# Shaping a minibinder for prefoldin subunit alpha

The target is prefoldin subunit alpha from Nitrososphaerota: MNVDQQTQVLLQQMKQLESYLTDIGNRENMAMNAIVESRAAVRATEILNNTSAEEILFPIGSGLLTKIGDKSTFFVNIGAGVTIEKNEEEVKEFLNERIKDIEKSIQALSTQKQDMAQQYNSIRAALNNIVQGQQDVRQS

The starting binder is: SAAGRFGPVDQKPTKGQKKVLQQLYDVRIDADEERDRNRQARIARLEKLGEPWSLEHARQLKEQLAEFREYVRDFKAWFKELMSK

All structures here are predicted, and every verdict on binding is computed from them rather than measured.

## Along the binder's first helix

What happens with L24I, given that L24, in the binder's first helix, nestles against target A44, I47, L48 and F58?

Prediction: The design draws level with the start, which remains the running best. Isoleucine reaches the same residues, suggesting that this hydrophobic patch accepts either branching pattern.

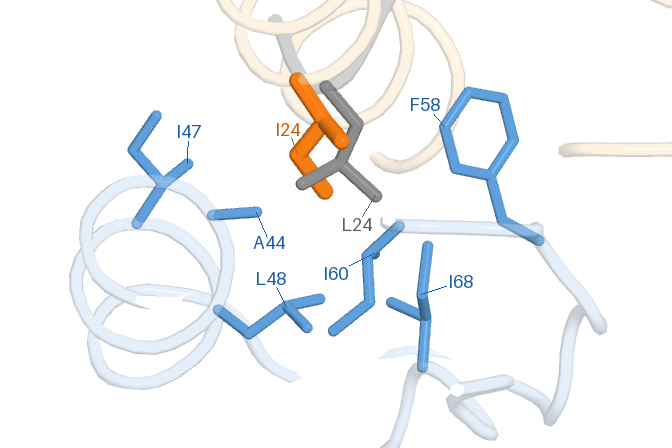
L24I beside target A44, I47, L48 and F58, with the old side chain gray, the new one orange and target residues blue. Each close-up shows one of several predicted models, with close polar atoms joined by dashes; some don't hold up in repeat predictions, and the text doesn't count them.

Farther along, binder R42 forms a salt bridge with target E28, leans on N29 and lies near the like-charged K113. How does R42K fare?

Prediction: It ties, so arginine stays. Lysine keeps both the bridge and the positive neighbor, and hydrogen-bonds to the backbone of target G25.

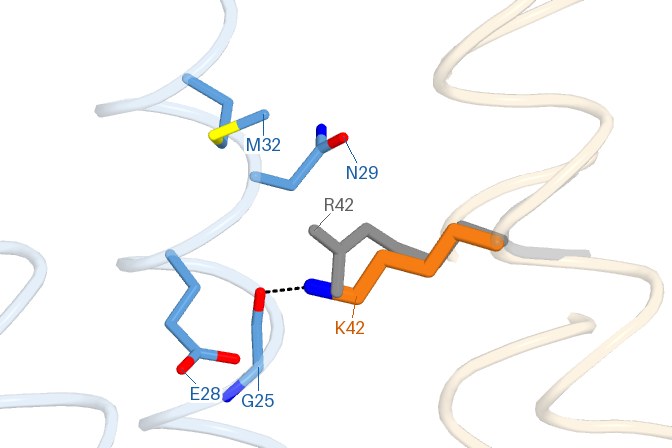
R42K with target G25, E28, N29 and M32.

Binder L49, late in the same helix, has no lasting contact with the target. What does L49E do?

Prediction: This design comes out ahead and becomes the running best. E49 finds no steady partner either, so its own contacts do not explain the gain. The effect may be indirect, since binder P52 now meets target E18 and binder H57 adds contacts with target G25 and N26.

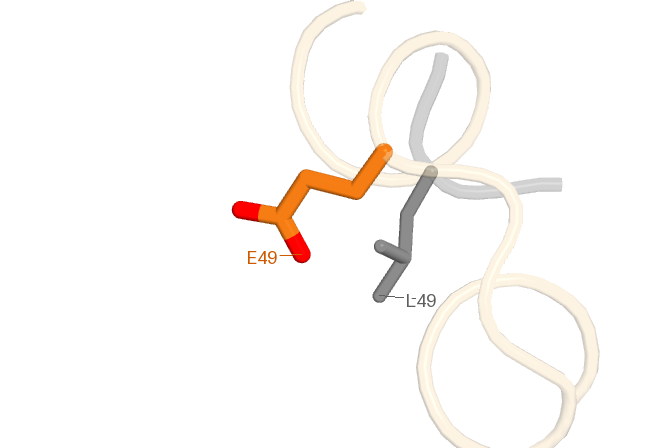
L49E, with no target residue near enough to draw.

## Around the target's asparagines

Binder R39 only grazes target N29 and N33, while binder L61, in the second helix, rests against N29. Where does R39L+L61M land?

Prediction: It falls behind the running best. Both new side chains merely brush N29. Losing leucine's fit at 61 or putting a nonpolar group at 39 could be responsible, and this pair cannot separate the two.

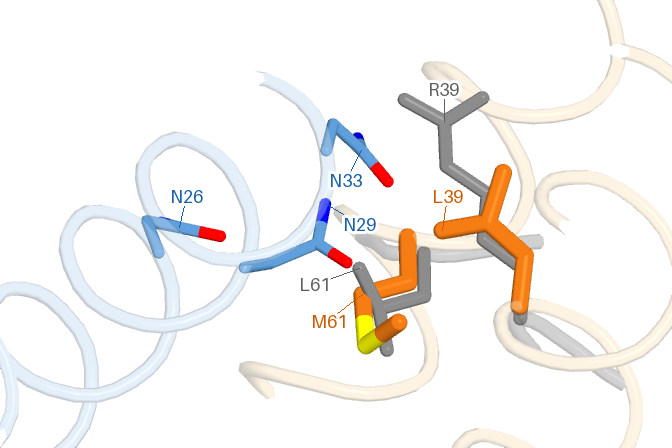
R39L+L61M near target N26, N29 and N33.

Binder R42 pairs with target E28, and binder E51, in the loop between the helices, pairs with target R124. What follows from R42M+E51D?

Prediction: The design comes out far behind. Both salt bridges vanish, as does binder P52's contact with target E18. Methionine has no charge and aspartate is probably too short to reach, though the cost of each is unknown.

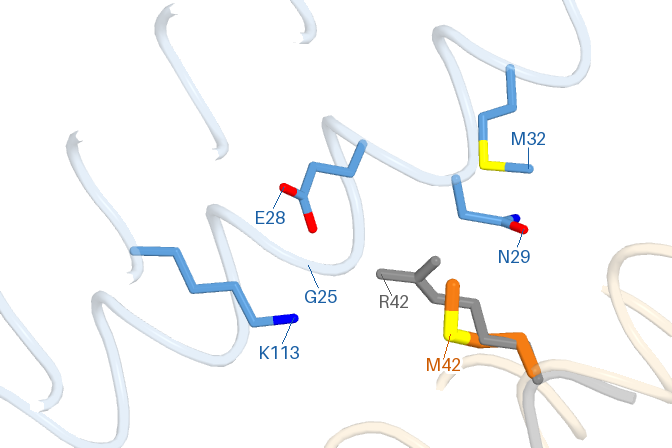
R42M amid target G25, E28, N29, M32 and K113.

On the second helix, binder Q60 hydrogen-bonds to target N26. How does Q60H compare?

Prediction: It finishes behind. Histidine only skims target T22 and N26, and binder H57 and Q64 also lose hydrogen bonds to N26. The rigid ring seems to disturb a network that suits the flexible amide.

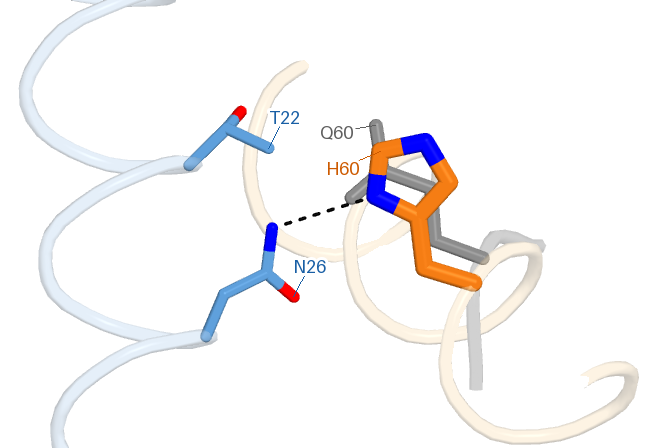
Q60H facing target T22 and N26.

## The binder's leading loop and helical contacts

In the running best, binder loop residue Q11 has no steady partner, and R39 hardly reaches target N29 and N33. What about Q11F+R39Q?

Prediction: The pair comes out ahead and is carried forward with L49E. F11 makes no stable contact, but Q39 hydrogen-bonds to target N29. Binder R42 now does too, and binder R35 gains a salt bridge to target E37. This richer polar network is a plausible cause, although neither substitution is tested alone.

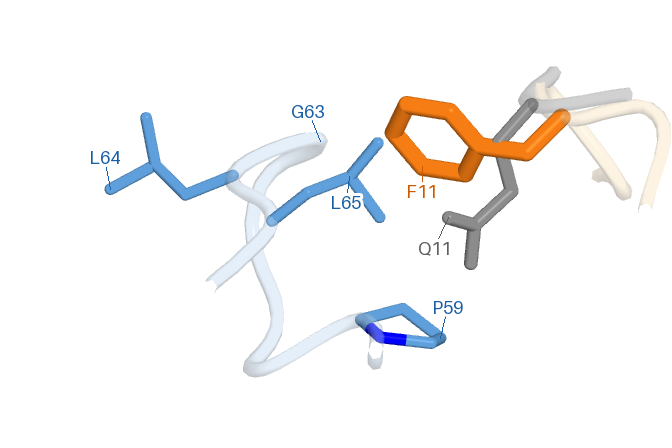
Q11F near target P59, G63, L64 and L65.

At the start of the second helix, binder P52 touches target E18. Binder W53 lies against target E18, L21 and Y120, its backbone bonding to T22. What comes of P52A+W53F?

Prediction: It drops far behind. A52 lets go of E18, while F53 keeps E18 and Y120 but loses L21 and T22. The smaller ring, the loss of proline's rigidity, or both may unseat this end of the helix.

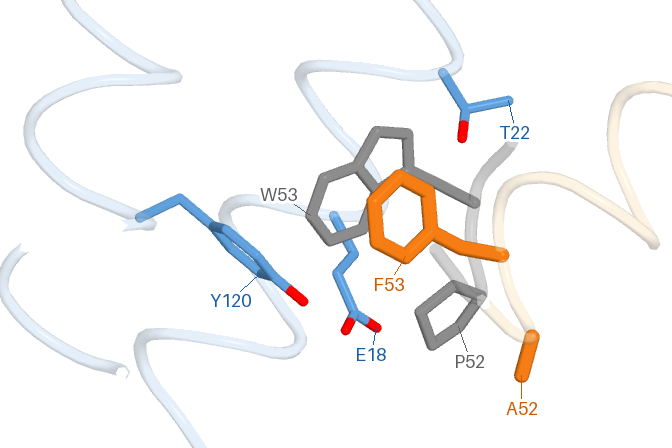
P52A+W53F by target E18, T22 and Y120, with the old binder overlaid on the new pose.

Back in the loop, binder F11 lacks a steady target contact. Does F11I change the ranking?

Prediction: The two are about even, and F11 stays. Isoleucine settles against target I56, a hydrophobic contact that apparently adds little.

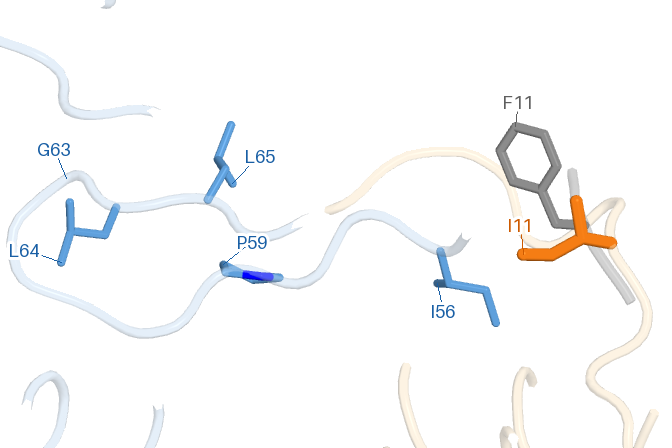
F11I with target I56, P59, G63, L64 and L65.

Binder L61 sits against target N29. What does L61K bring?

Prediction: This design ends up far behind. Lysine still touches N29, but binder Q39 loses its hydrogen bond to that residue, and binder R42 its bond to target N33. A charge here may upset the polar network. Together with the methionine pair, this suggests that leucine's compact, branched shape fits best.

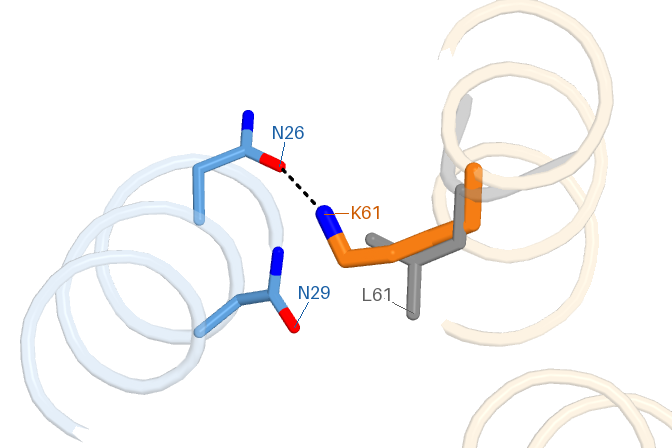
L61K beside target N26 and N29.

Binder G16, early in the first helix, makes no consistent target contact. How does G16Q rank?

Prediction: It is level with the running best and is not kept. Glutamine just brushes target S52, probably too lightly to matter.

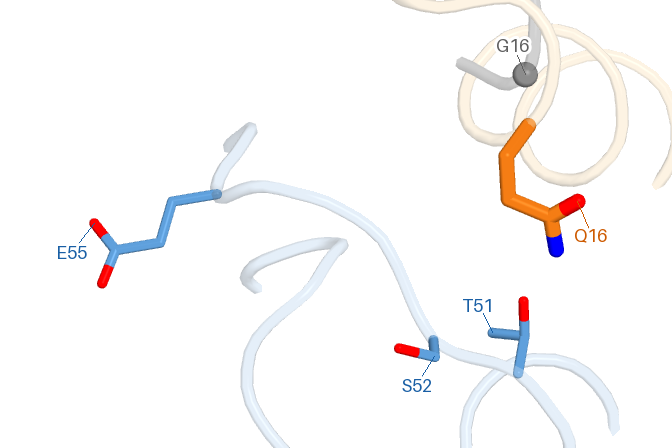
G16Q near target T51, S52 and E55.

Binder W53 contacts target E18, L21 and Y120, with a backbone hydrogen bond to T22. What is the effect of W53Y?

Prediction: Neither design pulls ahead, so tryptophan remains. Tyrosine preserves all those contacts, which suggests that a single aromatic ring can serve, at least with a hydroxyl and with binder P52 intact.

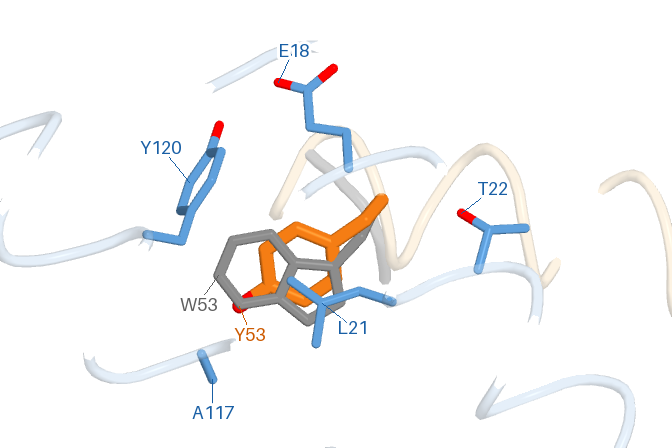
W53Y among target E18, L21, T22, A117 and Y120.

Binder Q23 touches target I47. Binder R42 now hydrogen-bonds to target N29 and N33 and lies against M32. Where does Q23A+R42Q stand?

Prediction: It roughly ties and is set aside. Alanine still reaches I47, while Q42 only grazes N29. Arginine thus looks dispensable here, which casts suspicion on E51D in the earlier pair, though both the background and the replacement at 42 differ.

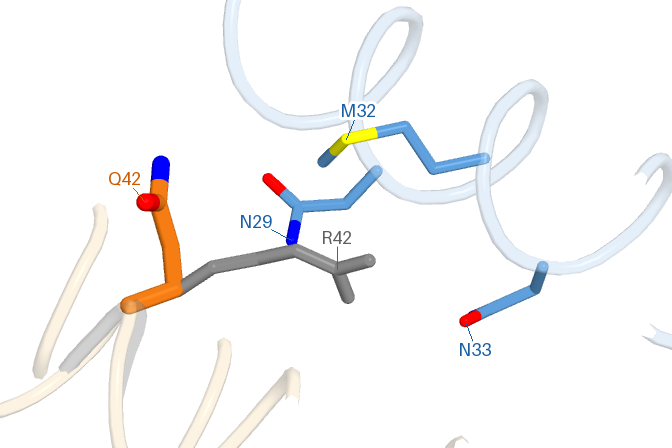
R42Q with target N29, M32 and N33.

Binder Q64, on the second helix, shares a hydrogen bond with target N26. What happens with Q64S?

Prediction: The ranking hardly moves, and glutamine stays. The shorter serine has no steady target contact, so this bond appears expendable.

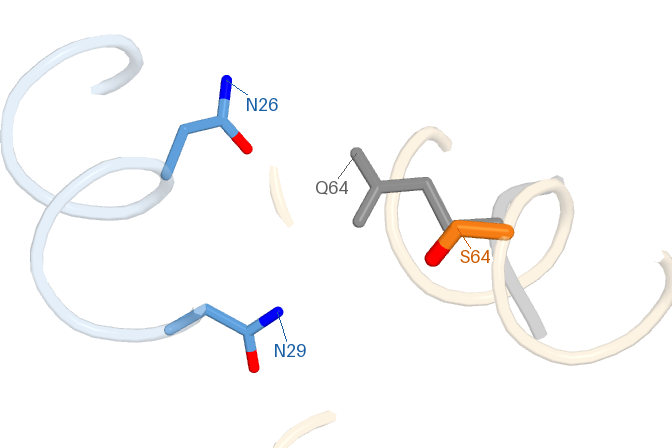
Q64S opposite target N26 and N29.

## The target's hydrophobic patch and the surface around G25

Binder L21 rests on target strand residue F58, while binder F11 has no regular partner. How does F11R+L21R fare?

Prediction: It comes out about even and is not adopted. R11 scarcely meets target E55, and R21 leaves F58 for a salt bridge with target E54. That pairing may offset the lost hydrophobic contact.

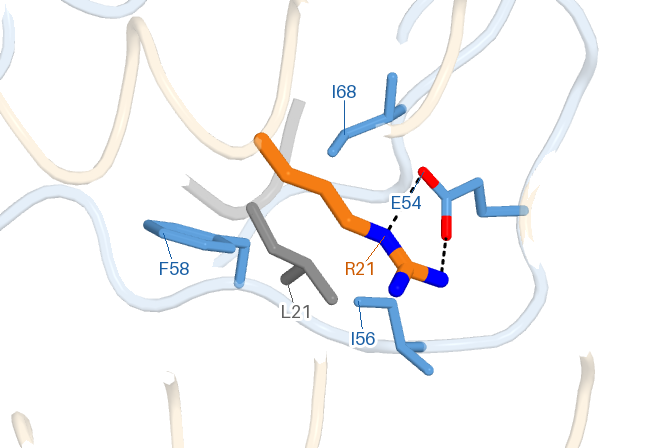
L21R by target E54, I56, F58 and I68.

With binder F11 still lacking a firm contact, what does F11L do?

Prediction: Another tie leaves the running best unchanged. Both L11 and binder P13 now touch target I56. Position 11 seems tolerant of quite different side chains.

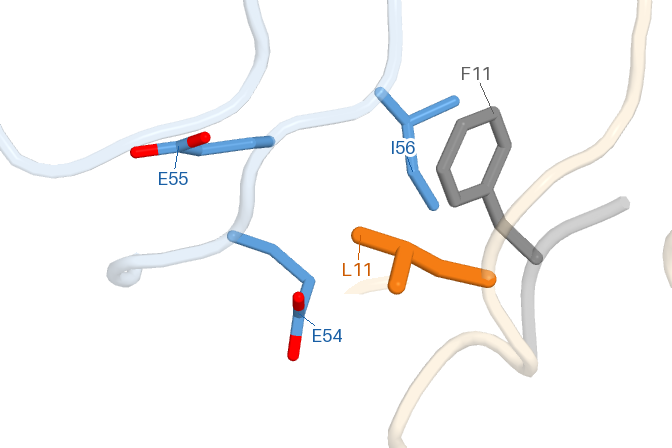
F11L near target E54, E55 and I56, with the old binder overlaid on the new pose.

Binder L24 fits among target A44, I47, L48 and F58. Binder H57, in the second helix, presses on and hydrogen-bonds to target G25 and N26. What results from L24F+H57Y?

Prediction: The design lands far behind. Of its former partners, position 24 keeps only A44, whereas Y57 retains the hydrogen bonds and touches target T22 and G25. Phenylalanine may be too bulky for the patch, but a cost from tyrosine cannot be excluded.

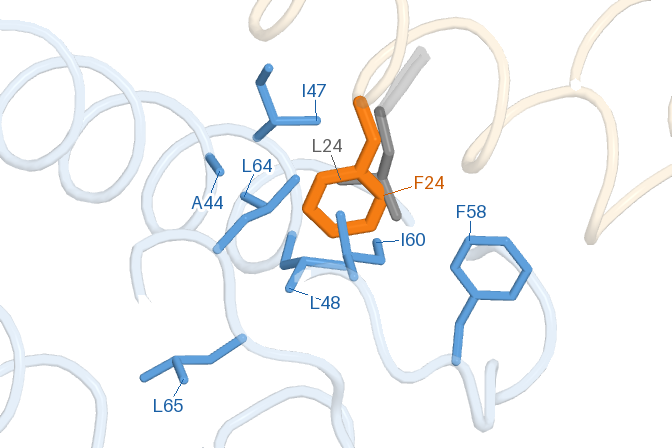
L24F with target A44, I47, L48, F58 and their neighbors.

Given binder H57's close contacts and hydrogen bonds with target G25 and N26, how does H57V compare?

Prediction: It comes out ahead and becomes the running best. Valine gives up those bonds and sits against target T22 and G25. Glycine leaves a shallow spot on the target helix, which a small nonpolar side chain may fit without the cost of stripping water from histidine.

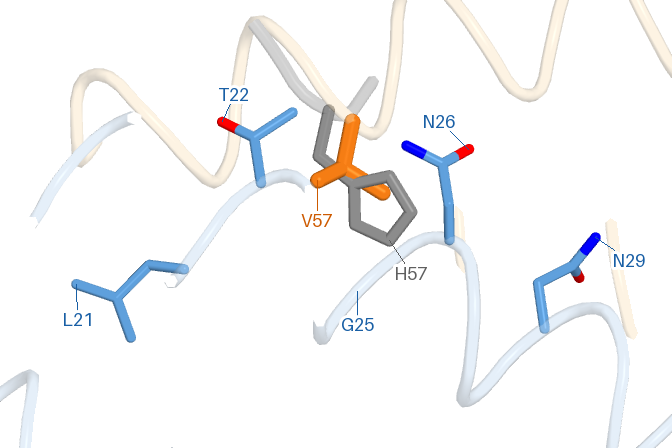
H57V against target L21, T22, G25, N26 and N29.

## The whole interface

The overall best design, Q11F+R39Q+L49E+H57V, comes out far ahead of the start in the prediction, with a confidently modelled interface: SAAGRFGPVDFKPTKGQKKVLQQLYDVRIDADEERDRNQQARIARLEKEGEPWSLEVARQLKEQLAEFREYVRDFKAWFKELMSK

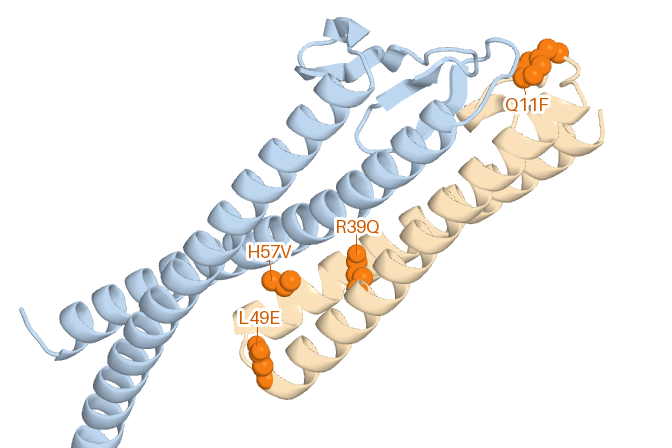
The final complex, with the target pale blue, the binder pale orange and side chains that differ from the start as orange spheres.

What, then, does this target want? At its hydrophobic patch, the predictions favor branched aliphatic side chains: leucine or isoleucine at binder position 24, supported in the final model by V20, L21 and V27, with W78 on target F58. Binder position 11, which touches target I56 in that model, is permissive.

Along target N26, N29 and N33, they favor glutamines at binder positions 39 and 60, leucine at 61 and a compact valine at 57, with binder R35 bridging to target E37. Positions 42 and 64 allow more latitude. Near the turn between the binder's helices, they favor glutamate at 49, E51 paired with target R124, and P52 followed by tryptophan or tyrosine against target L21 and Y120.

The predictions argue against histidine at 60 and lysine at 61. They also disfavor R39L+L61M, R42M+E51D, P52A+W53F and L24F+H57Y, though those warnings apply to the pairs, each of which gives up close packing or salt bridges.